# A minibinder on polynucleotide kinase

The binder covered a largely loop-built surface of a polynucleotide kinase from Hyphomicrobiales, running from a cluster of acidic side chains, across exposed phenylalanines and a proline, to an edge lined with arginines. The 77-residue minibinder met it mainly through helices 1 and 4. All structures and outcomes here were computed, and none was tested experimentally.

Target sequence: MSAVLFLDVDGVLNNEAVFRDRRFGPFPIDHQCVERVHTVVRETGCEIVLSSSWRGMEKLESKLVGDGVFSVYRDIPGRQFGEFAFVRHQDGQTKRLEGRRGPEIAEWLSRHPEVDRYAILDDESDMLPEQMPHFVKTEFQGGIMDEHVPLLAAALARSLSEDKADG

Starting binder: MKIPRRDFKEFLDLIKKFIFLGDEEAFDELMELAEKPRFHGSAKKVESFKKKLKEVKENGSPDDEAAFDLIDILLDF

Here is the predicted structure of the unmutated complex.
């Protein structure tokens, strides 16, 4: 039941092209990238945990809601921004541990033993060894691309119990 | 872009702290980062960035336009 996607923003939900386009603003979101994350969420039922420097910044998090990355109303059937708004986990972001993503994700997981499946979507490679089977790396040039979607689905299909069973 | 993406993201993270959290240390870190030797080939852009950063601090009303101006300079470092 508890499946989680640890989601970065810069280099994942945006890319160089939208940073250069003033029409997107200084902290841009590429809706094609958002649609690809949406496909993963619909296929897997995962909830989102924000693992990004955007976390805890009210104005930026409001933009994520406005761009359809998160639902405004967690418990309302039919989702606030159409059928496809993402559900943010109740404990919806990692803690800041001096900018180290792997340790931040491990800390969050240590507080949520009920999470049986997870994936990490990030353009930087600072993950712990045990996290590598769950990590899908993007490139800053494009953010999440179509090729990442099946990789995320596969990572989220991998039960943590089954990881220990394989020898 | 010409700036290495890890440097761009480091600047971007500090700009967020400076603009949205009022983090006074972030201003100093931005000035220090811009002075790193690896950016000496972009001296004109570095000076433009530092000048804009000081203007934003002195105006006391950092906003999206200020953030975009800083980011626009960085993209050509």

Each design mutated the incumbent, the best binder up to that point, and was compared with it.

## The end of helix 1 and the face of helix 4

With p.Lys16Ala + p.Phe20Tyr, predicted association with the target improved. In helix 1, Lys16 had formed a salt bridge to target Asp10 and a hydrogen bond to Ser53, while lying against Phe27, Trp54, Met57 and Leu60. Alanine kept only Phe27, and Tyr20 stayed against target Phe27, Lys59 and Leu60 but left Met57. Burying a long, charged side chain among hydrophobic ones may have cost more than its polar bonds repaid. Both mutations were carried forward.

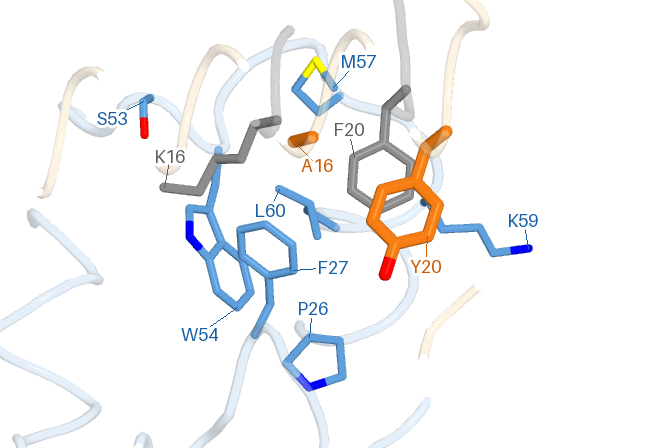
The p.Lys16Ala + p.Phe20Tyr mutations, with old side chains in gray, new ones in orange and target residues, including Phe27, Met57 and Lys59, in blue. Here and below, any dashes link polar atoms that lie close in one sampled model; the text follows the consensus of the predictions, so the two can differ.

The design carrying p.Pro62Tyr + p.Glu65Asp + p.Asp76Asn outperformed the incumbent in predicted binding. Loop position 62 made no lasting contact with either side chain. In helix 4, Asp65 formed a salt bridge with target Arg22, which glutamate had only grazed, and Asn76 replaced a salt bridge to target Arg20 with a hydrogen bond. Their contributions could not be separated, and all three entered the incumbent.

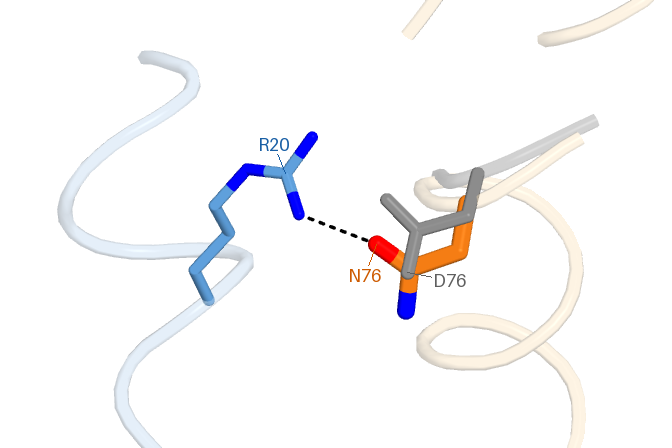
The p.Asp76Asn mutation beside target Arg20.

In simulations, the p.Leu21Glu + p.Ala67Leu + p.Asp69Glu variant was predicted to bind less favorably, and it was dropped. Leu67 reached target Phe27 as well as Pro26, but Glu69 lost aspartate's salt bridge to target Arg22, and Glu21 put a charge against hydrophobic target Met57. Binder Asp64 also lost its bridge to target Lys59. The lost ion pairs may have outweighed the added packing.

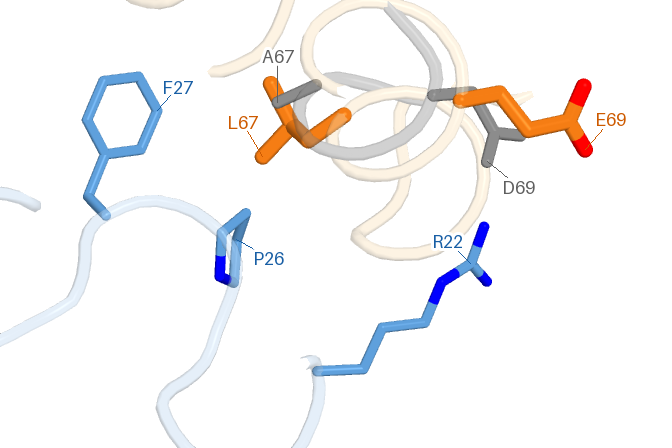
The p.Ala67Leu and p.Asp69Glu mutations with target Arg22, Pro26 and Phe27.

## The two ends of helix 1

Where p.Arg5Gln + p.Arg6Met + p.Leu21Lys was introduced, computed affinity was preserved, and the incumbent stayed. Gln5 remained against target Phe140 and hydrogen-bonded to Asp123 in place of arginine's salt bridge. Met6 made a backbone hydrogen bond to target Glu124, which arginine had only brushed, and Lys21 met target Met57 as leucine had. Neither arginine appeared indispensable in this setting.

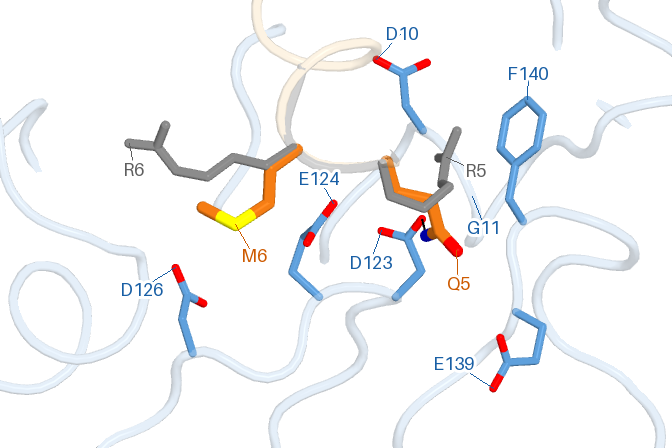
The p.Arg5Gln and p.Arg6Met mutations near target Asp123, Glu124 and Phe140.

Following p.Gly22Glu, predicted binding was essentially unaltered, so glycine remained. Neither side chain at this binder loop position engaged the target persistently, which probably explains the tolerance.

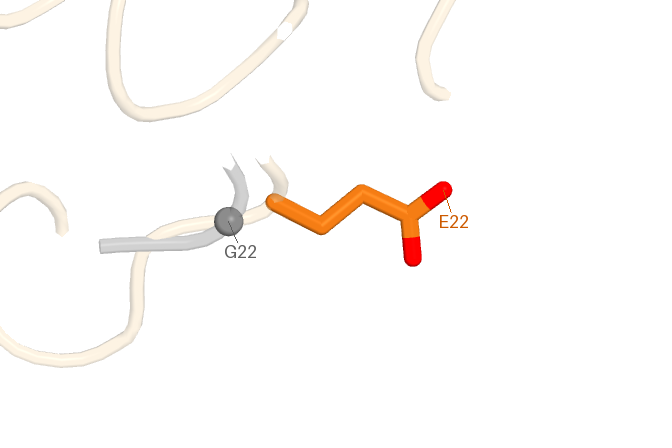
The p.Gly22Glu mutation, with no target residue near enough to be drawn.

With the reversion p.Tyr20Phe, modelled association seemed to hold. Both rings lay against target Phe27 and Lys59, and phenylalanine also touched Leu60. The hydroxyl thus appeared to add little, pointing to Ala16 as the likelier source of the first design's gain. Tyr20 stayed in the incumbent.

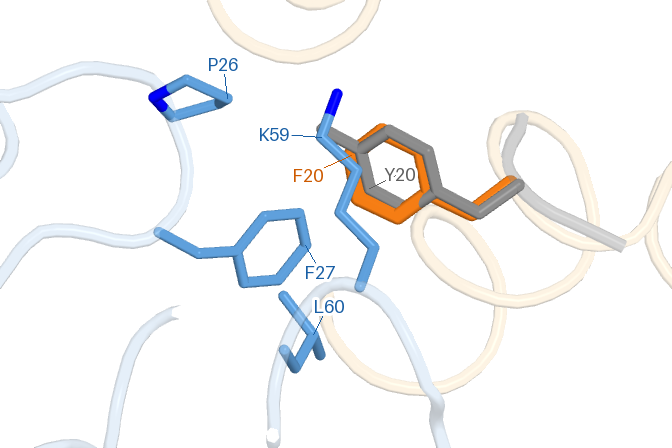
The p.Tyr20Phe mutation beside target Phe27, Lys59 and Leu60.

## Helix 4 along the arginine edge

The binder carrying p.Phe68Ile matched the incumbent in predicted binding and did not replace it. Phenylalanine had spread over target Arg20, Asp21, Arg22 and Pro26, whereas isoleucine touched Arg22, Gly25 and Pro26. Binder Asp65 also lost its bridge to target Arg22. Neither that bridge nor an aromatic ring seemed essential.

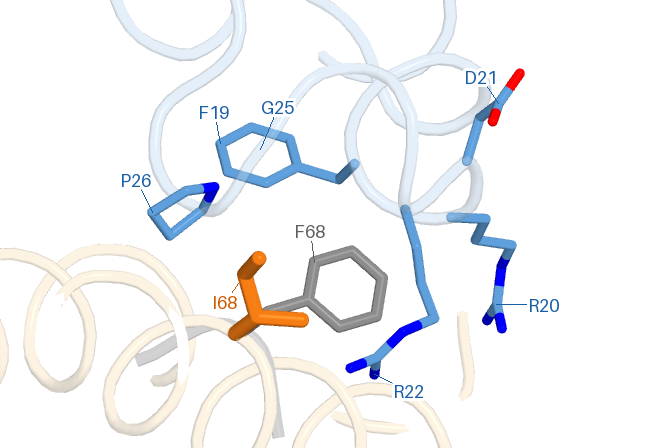
The p.Phe68Ile mutation with target Arg20, Asp21, Arg22, Gly25 and Pro26.

In the modelled complex, the p.Phe68Leu + p.Leu75Lys variant was predicted to bind less favorably, and it was set aside. Leu68 touched the same residues as isoleucine had, so suspicion fell on Lys75. It gained a hydrogen bond to the backbone of target Phe19, but lost leucine's contact with Phe140 and its backbone hydrogen bond to Arg20. A positive charge may also have sat poorly beside that arginine.

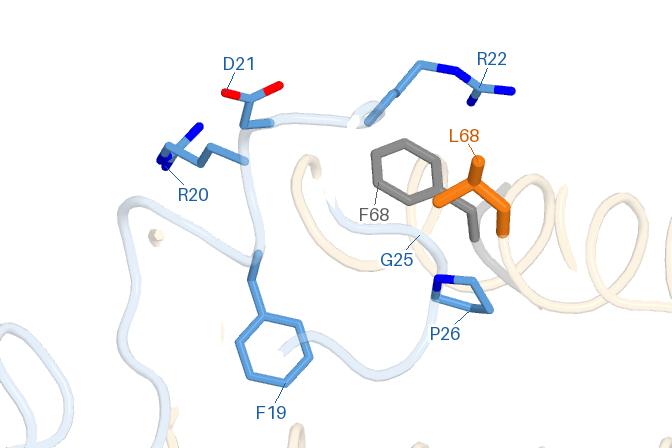
The p.Phe68Leu mutation near target Arg22, Gly25 and Pro26.

Where p.Asp64Ile + p.Asp69Gln + p.Asn76Gln was made, predicted affinity fell sharply, and the incumbent stood. Ile64 kept target Pro26 but could not pair with Lys59. Gln69 lost the bridge to target Arg22, as did the unchanged binder Asp65, and Gln76 lost the hydrogen bond to target Arg20. Helix 4 had shed its ion pairs with this basic edge all at once, a plausible cause.

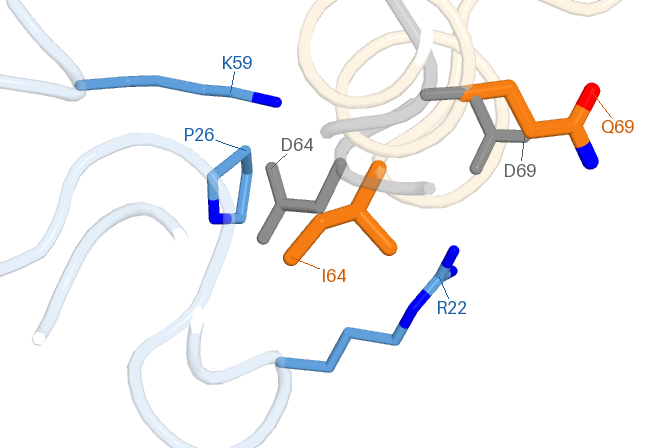
The p.Asp64Ile and p.Asp69Gln mutations with target Arg22, Pro26 and Lys59.

## Around target Pro26 and Phe27

Following p.Leu12Tyr + p.Leu21Phe + p.Asp64Phe, computed binding was greatly reduced, and none was retained. Tyr12 kept leucine's contacts with target Asp10, Phe19 and Phe27 and added a hydrogen bond to the Pro26 backbone, while Phe21 still met target Met57. Phe64 lay over target Gly25 and Pro26 without the bridge to Lys59. Crowding was possible, though this was also the second steep decline to involve replacing Asp64.

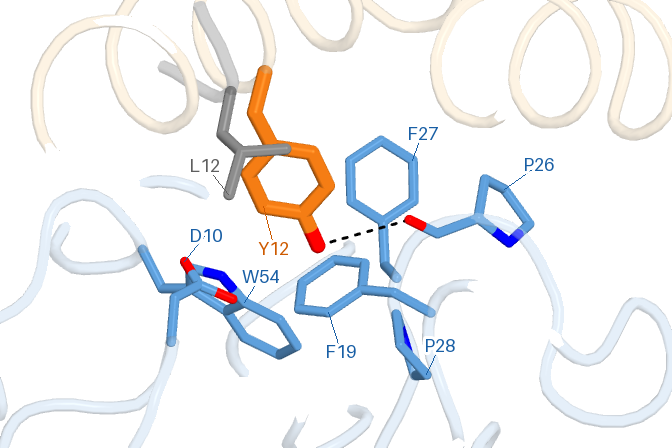
The p.Leu12Tyr mutation among target Asp10, Phe19, Pro26 and Phe27.

With p.Ala16Thr, predicted association deteriorated severely, so alanine stayed. Threonine touched target Met57 instead of Phe27. Binder Leu12 also lost Phe27, and binder Asp13 lost both target Ser53 and a salt bridge to Arg96. A branched, polar side chain probably did not fit this close approach and displaced the helix, consistent with alanine's apparent advantage over lysine.

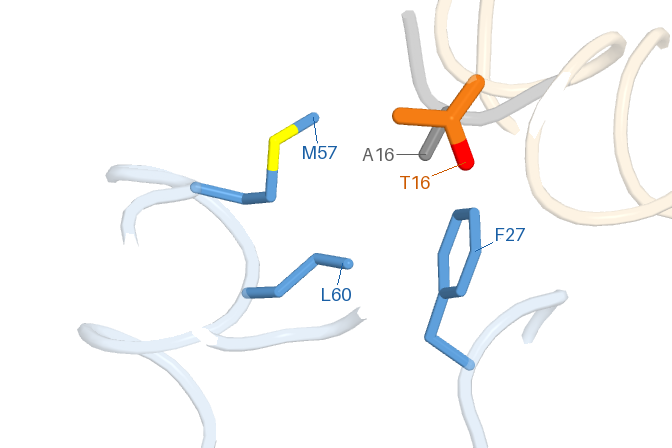
The p.Ala16Thr mutation beside target Phe27, Met57 and Leu60.

The design carrying p.Leu12Lys + p.Leu21Lys + p.Asp69Glu underperformed the incumbent in the predictions and was discarded. Lys12 kept leucine's neighbors and gained a salt bridge to target Asp10, but brought a charge against Phe19 and Phe27. Lys21, tolerated earlier, again met target Met57, and Glu69 again scarcely reached target Arg22. Both the partly buried charge and the lost bridge could have contributed.

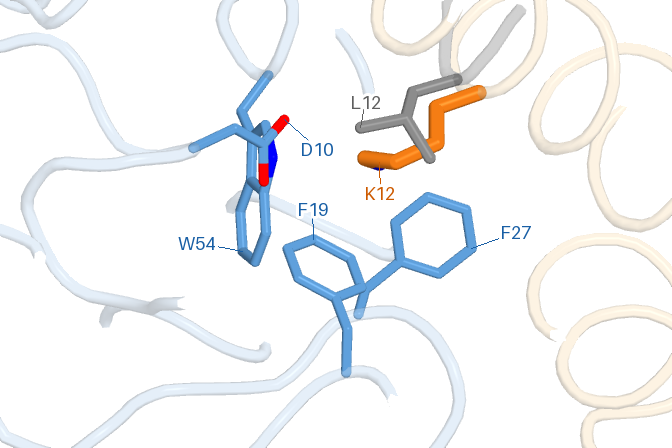
The p.Leu12Lys mutation with target Asp10, Phe19, Phe27 and Trp54.

## The flanks at target Arg22 and Phe140

In simulations, the p.Phe68Trp variant was predicted to bind about as favorably as the incumbent, which was kept. The indole traded phenylalanine's contacts with target Arg20 and Asp21 for Gly25, retaining Arg22 and Pro26. The site seemed open enough to accept extra bulk without rewarding it.

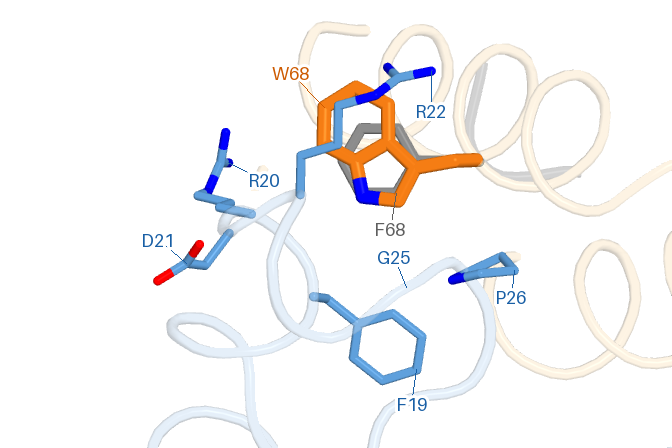
The p.Phe68Trp mutation over target Arg22, Gly25 and Pro26.

Where p.Arg5Val was made, predicted affinity climbed, and this became the incumbent. Valine gave up the salt bridge to target Asp123 but stayed against Phe140. Binder Arg6 and Lys9 both gained bridges to target Glu124, although Lys9 lost one to Asp122. A compact hydrophobic group may have suited Phe140 better than arginine or glutamine, while leaving the acidic cluster to its basic neighbors.

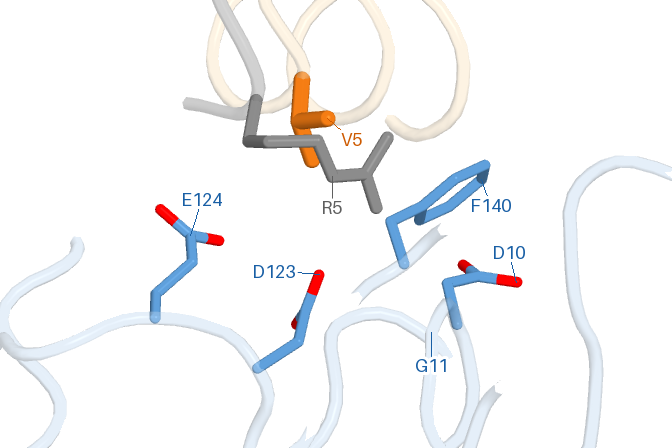
The p.Arg5Val mutation near target Asp123, Glu124 and Phe140.

Following p.Phe68Lys, modelled binding was about the same, and the mutation was not adopted. Of phenylalanine's partners, lysine kept only target Pro26, adding a hydrogen bond to the Phe19 backbone. Binder Asp65 and Asp69 both lost their bridges to target Arg22, so losing those bridges alone was unlikely to explain the earlier declines.

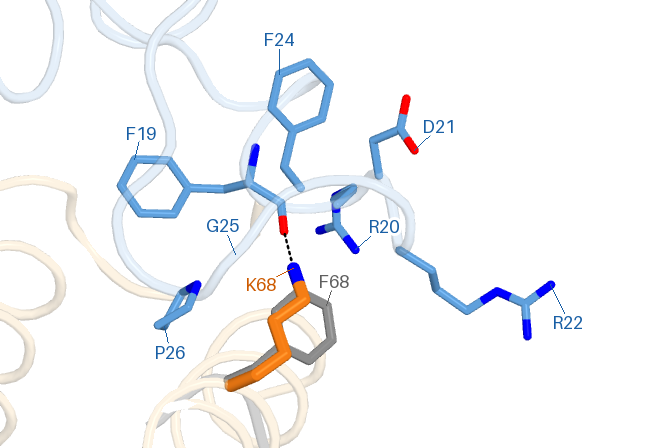
The p.Phe68Lys mutation with target Phe19, Arg22 and Pro26.

With p.Met1His + p.Arg6Tyr + p.Ala67Val, predicted association deteriorated sharply, and the design was rejected. At the binder's N-terminus, histidine lost methionine's contact with target Phe140 and its backbone hydrogen bond to Glu16. Tyr6 merely leaned on target Glu124, where arginine had bridged to both Glu124 and Asp126. Val67 reached target Phe27 as well as Pro26, while binder Ile71 lost Phe27. Any of these could have contributed.

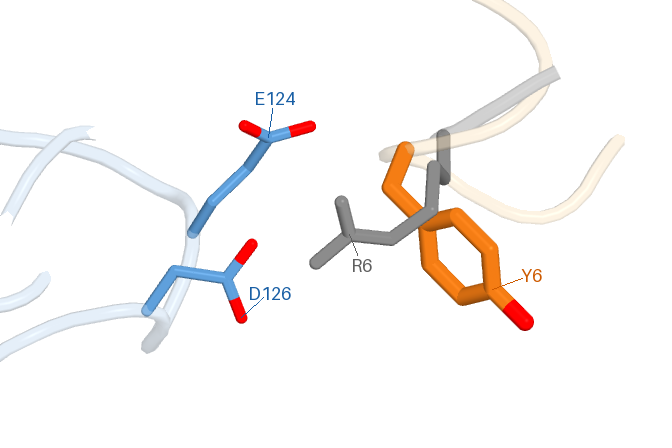
The p.Arg6Tyr mutation beside target Glu124 and Asp126.

## The whole interface

The best design carried p.Arg5Val + p.Lys16Ala + p.Phe20Tyr + p.Pro62Tyr + p.Glu65Asp + p.Asp76Asn. It was predicted to bind far better than the starting binder, with a confidently modelled interface.

Final binder: MKIPVRDFKEFLDLIAKFIYLGDEEAFDELMELAEKPRFHGSAKKVESFKKKLKEVKENGSYDDDAAFDLIDILLNF

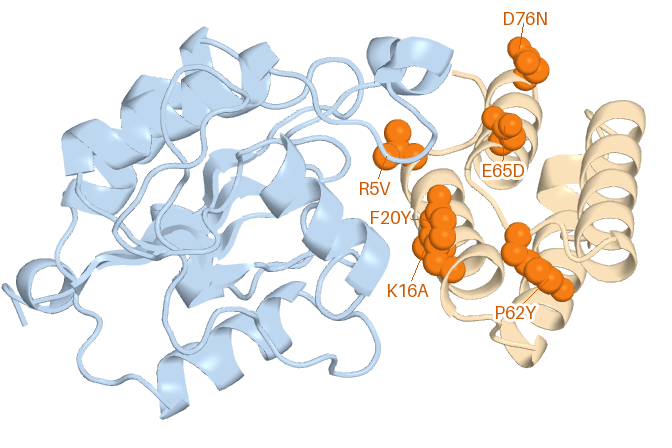
The final complex, with the target in pale blue, the binder in pale orange and the side chains that differ from the start as orange spheres.

The predictions favored a close hydrophobic fit around target Phe19, Pro26 and Phe27, supplied by binder Phe8, Leu12, Ala16, Ala67, Ile71, Leu75 and either aromatic tried at position 20. The clearest preferences were for alanine at 16 and valine at 5, the latter joining Met1 and Phe8 against target Phe140. Complementary charges flanked this core: binder Arg6 and the never-mutated Lys9 faced the acidic cluster, while Asp64 paired with target Lys59, and Asp65 and Asp69, less critically, with Arg22. Binder positions 22 and 68 were permissive.

The predictions argued most directly against threonine at 16. On the weaker evidence of combined mutations, they also disfavored replacing Met1, Leu12, Asp64, Asp69 or Leu75, and enlarging Ala67. An extra hydrogen bond or salt bridge did not reliably help when it brought a polar group into the hydrophobic core.